Designing a minibinder for a DUF1036 protein

The target is a DUF1036 domain-containing protein from Actinomycetes. Its binding site combines strands bearing aromatic and other hydrophobic side chains with loops rich in glycine, proline and polar residues.

Target sequence: MELHFRNRYTSRVWVAIMFYSPDGCRDYGQWGTRGWWAIDPGGEAHVLNTSNRYAAFYAEAANGAVWTGPYGPMYVYQNAFDSCLNIGSTAARAVGTRLVDMNGYSRYYVNLTS

The binder is a 78-residue miniprotein that meets this site with two helices.

Starting sequence: NRILRDAAREIRIMLEFFLEIMASMIEYFVDNLPKYEGDRELFERRRDRLRRNMRRHYDFFVRNVARVLRRAREELEQ

In silico complex, binder last:
């Protein structure tokens, strides 16, 4: 299953994801975190290939809009990162995420809108 | 009532994902129990880390279930 983000919003958006990572994050709960994909308005990014039905994301726009939800929390960093869900740091902030349910799709598109 | 059905659906999905996260953490710890047999200090460190991580995710889950329920109550009162 492929996870894609489309920026259908009016501002540049940065995306971070929470994803199943049994080998990469074995000692840290088997879930990974990765950011950032910068996506200009009208742009698209392919951020993940996974066999897990679920992933989750957080996104923020240059104008201050955010896409959050009740899942996680996920730690995000100011700079690009590739980490694990259960690695905490005073350099990171905890954010809520939105669930992505890719069951039944070979390619799944999240459209970032207002 | 549609408001209550929507809230229940949301909470069930939140629970499903929360349980997947918890299972992933617990599965690893349980699978590695034999490796700790000769090393009490390692066992205690990994048990304590698991406990802290489970607590953190549980607290976040509970806070967000409470938010869903508050929103549903406010909608019913309007």
């Amino acid at each position: 299953m492929e996870l894609h983000f489309r920026n259908r919003y009016t501002s540049r958006v940065w995306v971070a994801i929470m994803f199943y990572s049994p080998d990469g994050c074995r000692d840290y709960g088997q879930w990974g975190t990765r950011g950032w994909w910068a996506i200009d308005p009208g742009g698209e990014a392919h951020v993940l290939n996974t066999s897990n039905r679920y992933a989750a994301f957080y996104a923020e726009a240059a104008n201050g809009a955010v896409w959050t939800g009740p899942y996680g929390p996920m730690y995000v960093y100011q700079n690009a990162f590739d980490s694990c869900l259960n690695i905490g740091s005073t350099a990171a902030r905890a954010v809520g995420t939105r669930l992505v349910d890719m069951n039944g799709y070979s390619r799944y598109y999240v459209n970032l809108t207002s | 009532n549609r408001i209550l059905r929507d809230a229940a659906r949301e909470i069930r999905i939140m629970l499903e994902f929360f349980l997947e996260i918890m299972a992933s953490m617990i599965e690893y710890f349980v699978d590695n129990l034999p490796k700790y047999e000769g090393d009490r200090e390692l066992f205690e460190r990994r048990r304590d880390r698991l406990r802290r991580n489970m607590r953190r995710h549980y607290d976040f889950f509970v806070r967000n279930v409470a938010r869903v329920l508050r929103r549903a109550r406010e909608e019913l009162e309007q």

All structures here are generated by a model, and the binding effects are computed from them rather than measured. Each variant is compared with the parent sequence, meaning the best design up to that point.

1. Problem: Binder E10, in helix 1, only grazes target Y71. Is predicted binding increased, decreased or unchanged by E10I? Solution: Decreased. The variant cannot be placed reliably on the target, and glutamate's marginal contact does not explain the loss.

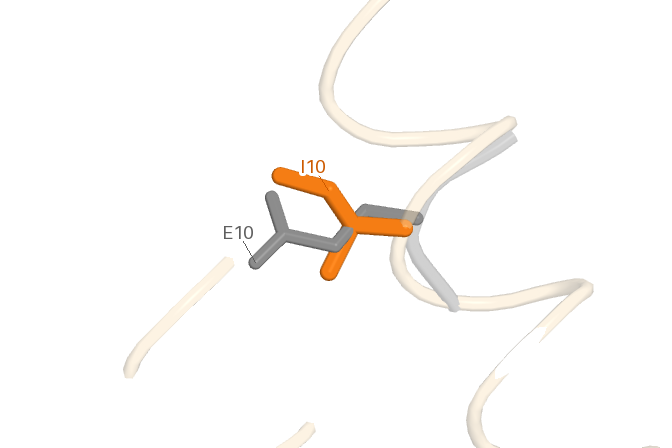
E10I overlaid on the parent's pose, with the old side chain gray and the new one orange; target residues, blue in close-ups, are too distant to appear here. The close-ups each come from a single predicted structure, whose polar contacts are dashed; the text goes by what most predictions agree on, which may be fewer bonds.

2. Problem: Binder S24, in helix 1, has a backbone hydrogen bond with target Q30 and also bonds to W31. Does S24G disrupt association? Solution: No, predicted association is about the same, and the parent stays. Glycine keeps no steady contact, and binder E16 and E20 lose hydrogen bonds. New packing of binder I13 against target Y71 may compensate.

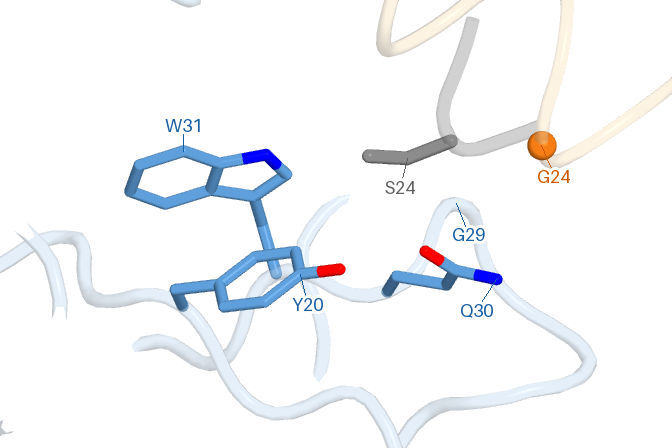
S24G with target Y20, G29, Q30 and W31.

3. Problem: Binder H57, in helix 2, rests against target L85 and hydrogen-bonds to N86 and the G72 backbone. Is H57T predicted to strengthen or weaken binding? Solution: Predicted to weaken it. No dependable pose emerges. Threonine is probably too short to bridge these loop residues as the histidine ring does.

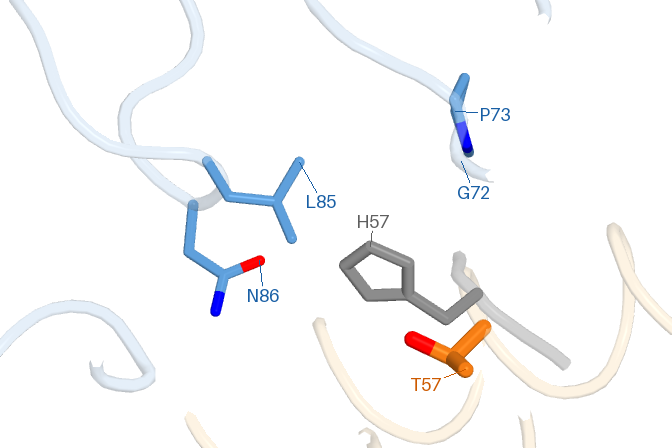
H57T overlaid on the parent's pose, with target G72, P73, L85 and N86.

4. Problem: Binder F17, in helix 1, nestles among target M18, W31, Y54, Y71 and L99. Does F17L weaken the interaction? Solution: Yes, the modelled interaction weakens, and the binder's placement becomes uncertain. Leucine is hydrophobic too, but likely fills this aromatic-rich pocket less completely.

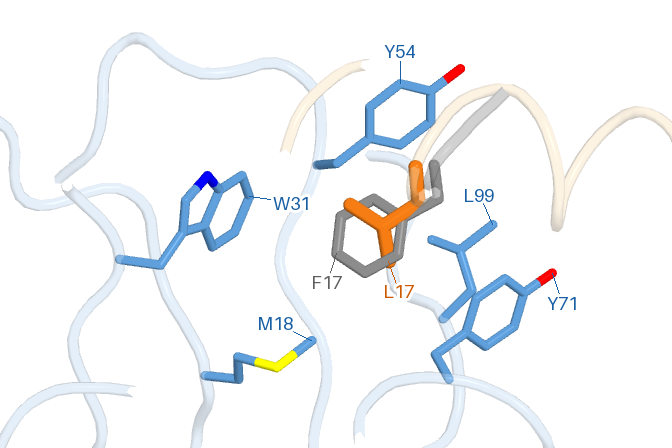
F17L with target M18, W31, Y54, Y71 and L99.

5. Problem: Binder Y28, in helix 1, lies against target R26 and D27 and hydrogen-bonds to D27. Would Y28F hurt the binder's grip? Solution: Yes, binding is expected to weaken. The pose is unresolved, but removing the hydroxyl plausibly leaves a greasy ring beside a charged loop with no hydrogen bond to offer.

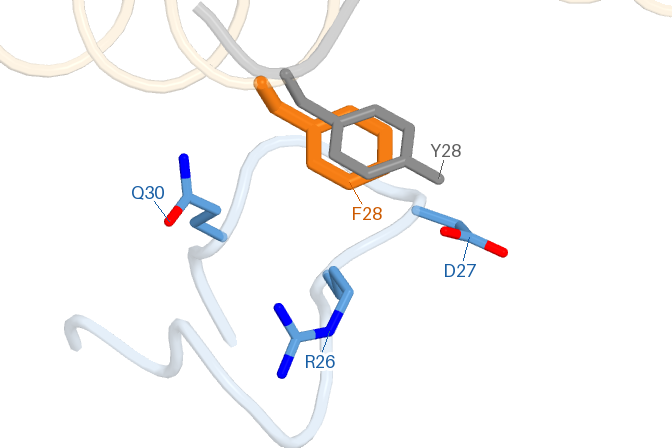
Y28F with target R26, D27 and Q30.

6. Problem: Binder E16, in helix 1, forms a salt bridge with target R53 and both touches and hydrogen-bonds to Y54. Does E16R help or harm predicted binding? Solution: It harms it. The model settles on no clear arrangement. Reversing the charge probably turns attraction to target R53 into repulsion.

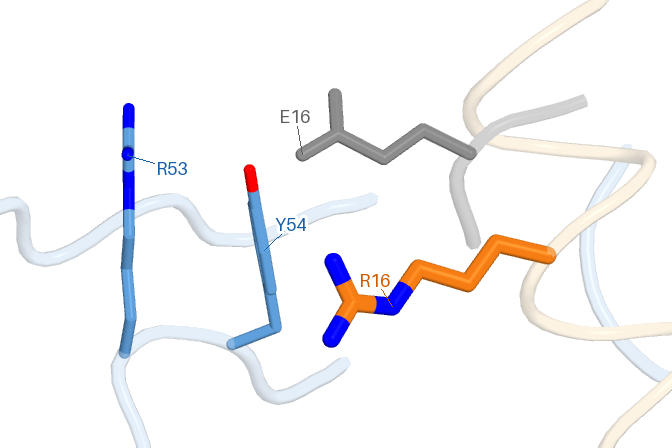
E16R with target R53 and Y54.

7. Problem: Binder R56, in helix 2, leans on target Y75 and hydrogen-bonds to N86. Does R56I leave computed binding increased, decreased or unchanged? Solution: Increased, so R56I joins the parent sequence. Isoleucine sits against target P73 instead, while binder M25 loses contact with target G29. A compact hydrophobic group on the proline ring may be worth more than the flexible arginine's contacts.

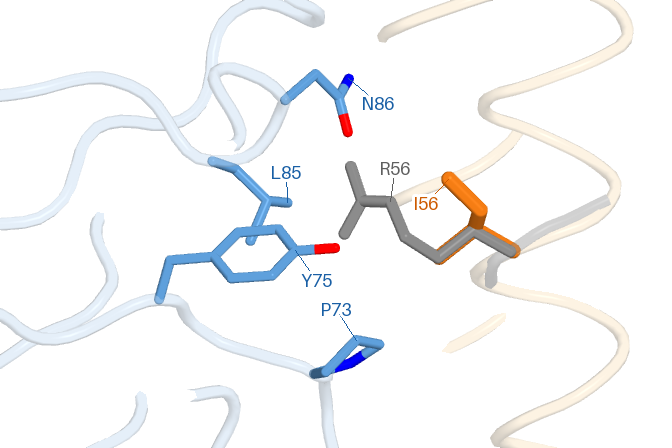
R56I with target P73, Y75, L85 and N86.

8. Problem: Binder F60, in helix 2, covers target P70, Y71, G72, P73 and G96. Does F60S disrupt association? Solution: Yes, predicted association is severely disrupted, with no trustworthy pose. Small, polar serine presumably cannot replace a broad ring lying across these loops.

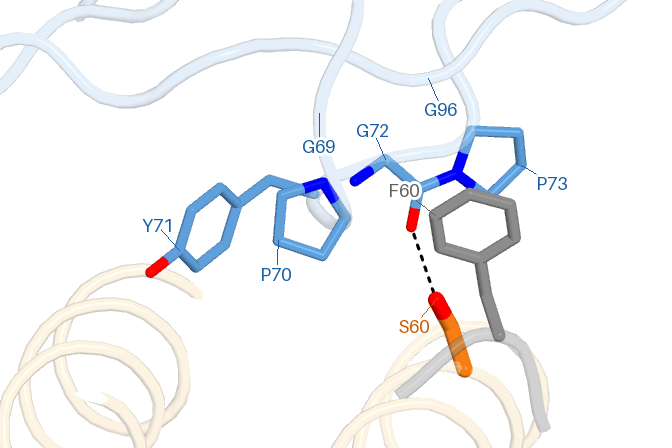
F60S with target G69 through P73 and G96.

9. Problem: Binder M14, in helix 1, contacts target P70 and Y71. Should M14Y strengthen or weaken binding? Solution: It is predicted to weaken it. Tyrosine keeps only target P70. Some packing appears elsewhere, but binder E16 loses its salt bridge and binder E20 its packing against target W31. The rigid ring may nudge helix 1 out of its better fit.

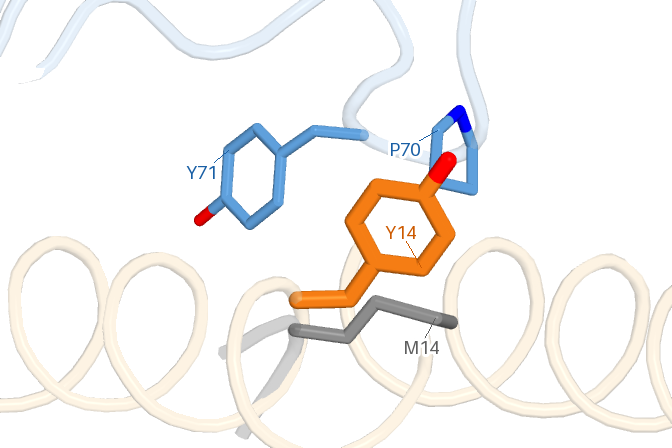
M14Y with target P70 and Y71.

10. Problem: Binder I13, in helix 1, just brushes target Y71 and L99. Does I13P weaken the interaction? Solution: No, the modelled interaction tightens, and I13P is carried forward with R56I. Proline makes the same faint contacts, so they do not explain the gain, which is unusual for a residue that tends to disturb helices.

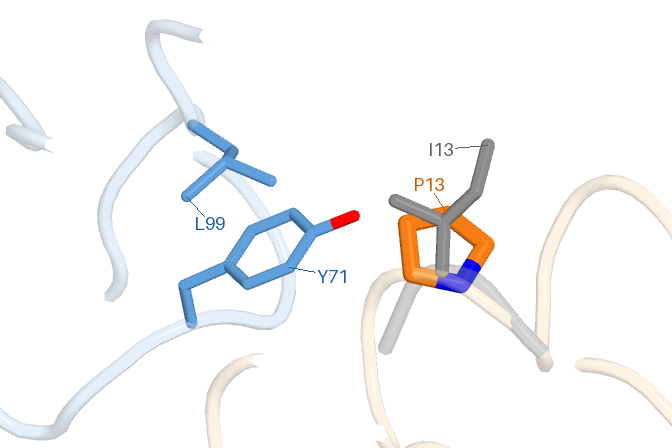
I13P with target Y71 and L99.

11. Problem: Binder N64, in helix 2, sits against target P70. Would N64T hurt the binder's grip? Solution: Yes, predicted binding falls sharply. Threonine still meets P70, and contacts are added elsewhere, including a backbone hydrogen bond between binder M14 and target Y71. The contacts leave this loss unexplained.

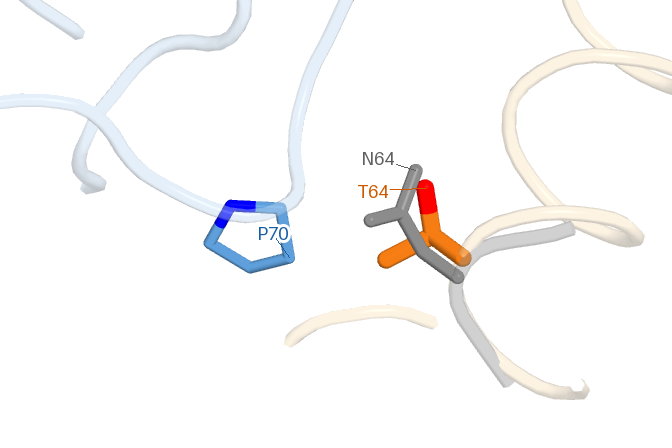
N64T with target P70.

12. Problem: Binder E10 still only skims target Y71. Does E10P help or harm binding? Solution: It harms predicted binding. Proline's contact is just as faint. Since isoleucine also loses here, glutamate may contribute through its charge or by supporting the helix.

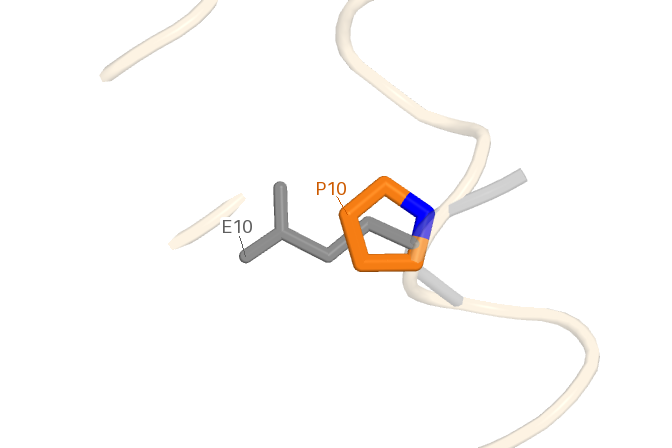
E10P, with no target residue near enough to draw.

13. Problem: Binder E20, in helix 1, lies on target W31 and hydrogen-bonds to N52. Is predicted binding increased, decreased or unchanged by E20D? Solution: Greatly decreased. Aspartate scarcely reaches target W31, N52 and Y54. It has the same charge but is one carbon shorter, suggesting that reach matters here.

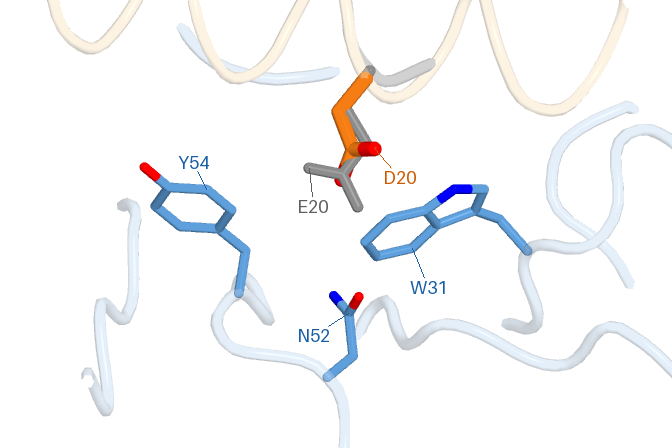
E20D with target W31, N52 and Y54.

14. Problem: Binder F17 occupies the pocket of target M18, W31, Y54, Y71 and L99. Does F17I disrupt association? Solution: Yes, computed association suffers badly, and the binding geometry is uncertain. Together with F17L, this suggests that the pocket needs the size and flat face of an aromatic ring.

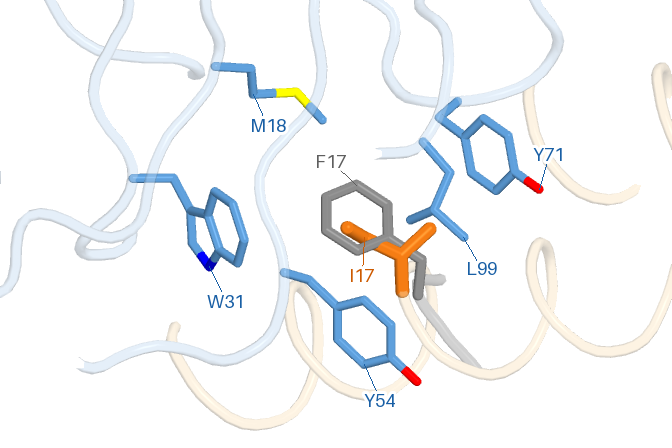
F17I with target M18, W31, Y54, Y71 and L99.

15. Problem: Binder F60 now spans target P70 through P73. Is F60L predicted to strengthen or weaken binding? Solution: Predicted to weaken it greatly. No convincing pose is found. With leucine and serine both faring poorly, the ring's shape seems to matter beyond its hydrophobicity.

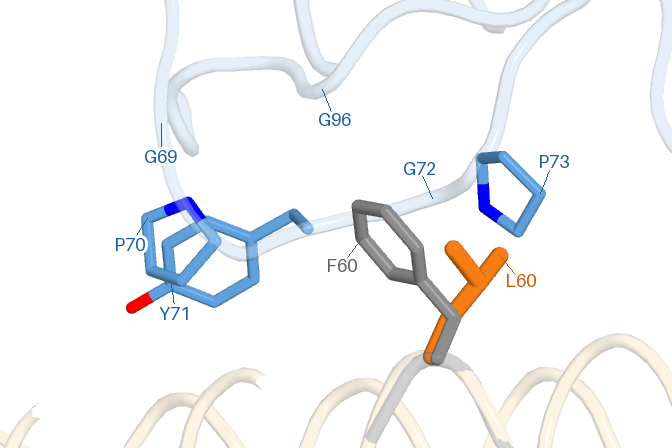
F60L overlaid on the parent's pose, with target G69 through P73 and G96.

16. Problem: Binder Y28 still rests on target R26 and D27, hydrogen-bonding to the latter. Does Y28S weaken the interaction? Solution: No, the predicted interaction becomes much tighter, and Y28S enters the parent sequence. Serine touches target G29 and hydrogen-bonds to the R26 and G29 backbones. Binder M25, E27 and N32 gain contacts with target N86, Q30 and R26, respectively, while binder S24 and H57 lose their bonds to target Q30 and N86. Read alongside Y28F, this suggests that a hydroxyl is useful here and that a short side chain lets the loop come closer.

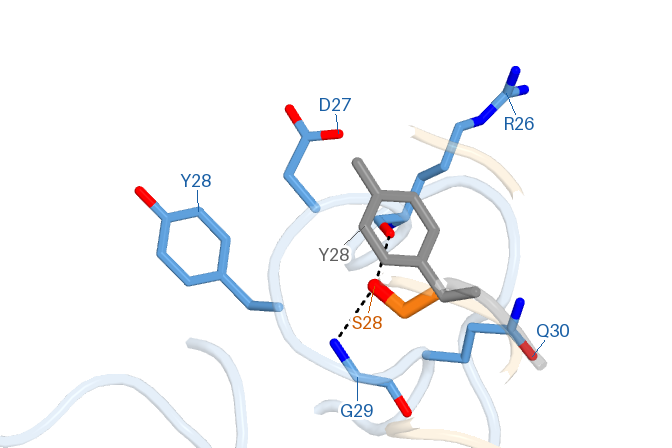
Binder edit Y28S with target R26, D27, Y28, G29 and Q30.

17. Problem: Binder N53, in helix 2, touches target N86. Would N53H hurt the binder's grip? Solution: No, binding is expected to hold about steady, and the edit is not kept. Histidine meets the same residue, so either polar side chain appears adequate.

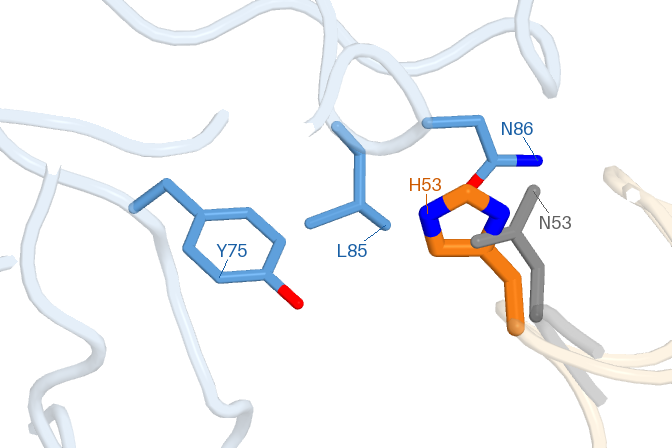
N53H with target Y75, L85 and N86.

18. Problem: Binder E27, in helix 1, lies against target Q30. Does E27R help or harm predicted binding? Solution: Neither, really, so the parent stays. Arginine hydrogen-bonds to Q30, whose neutral amide can probably accommodate a neighbour of either charge.

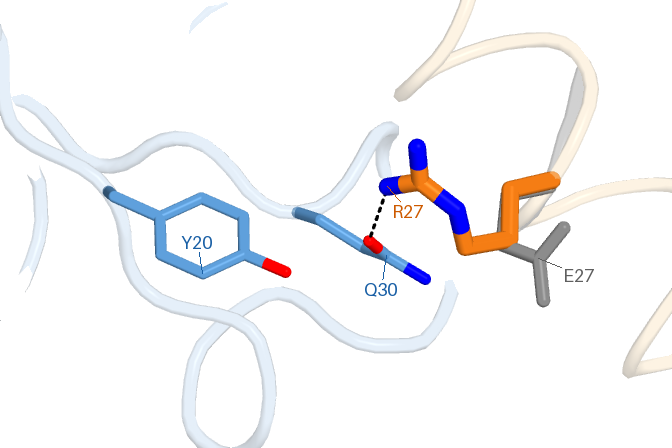
E27R with target Y20 and Q30.

19. Problem: In the current parent sequence, binder S24 hydrogen-bonds only to target W31. Does S24G leave computed binding increased, decreased or unchanged? Solution: Essentially unchanged, and serine is retained. Glycine lightly brushes target G29 and Q30, while binder E20 loses its contacts with target W31 and N52, and binder E27 its contact with target Q30. The contacts do not show why this costs so little.

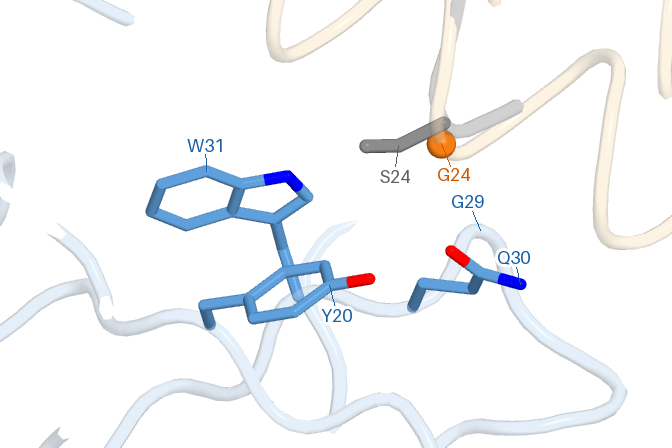
S24G with target Y20, G29, Q30 and W31.

The best design overall is I13P/Y28S/R56I. It is predicted to bind far better than the start, and its interface is modelled with confidence.

Final sequence: NRILRDAAREIRPMLEFFLEIMASMIESFVDNLPKYEGDRELFERRRDRLRRNMRIHYDFFVRNVARVLRRAREELEQ

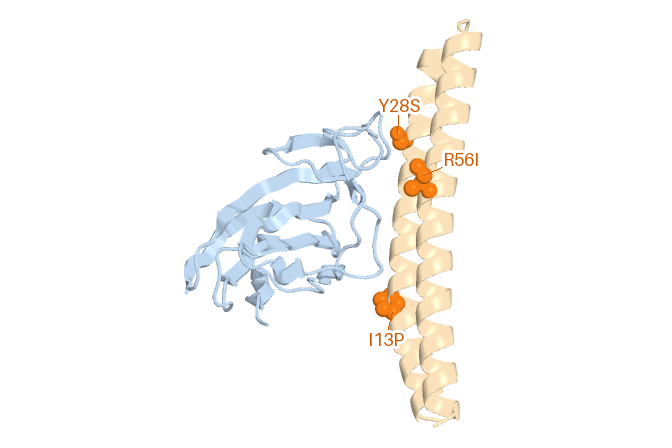
The final complex, with the target pale blue, the binder pale orange and the side chains that differ from the start as orange spheres.

The predictions favor a binder anchored by phenylalanines: F17 in the pocket around target W31 and Y54, and F60 across the target's P70 to P73 loop. Along that loop they also prefer a flexible methionine at binder position 14, a compact hydrophobic isoleucine at 56, a hydrogen-bonding histidine at 57 and asparagine at 64.

On the polar side of the site, they favor a small hydroxyl-bearing residue at binder position 28, within reach of the target's R26 and G29 backbones, and glutamates at binder positions 16 and 20. Binder E10 and P13 are preferred for reasons the contacts do not reveal, while positions 24, 27 and 53 tolerate the substitutions tried. The predictions argue against replacing either anchor ring with a smaller side chain, reversing the charge at 16, shortening 20 or 57, or placing tyrosine at 14, phenylalanine at 28 or threonine at 64.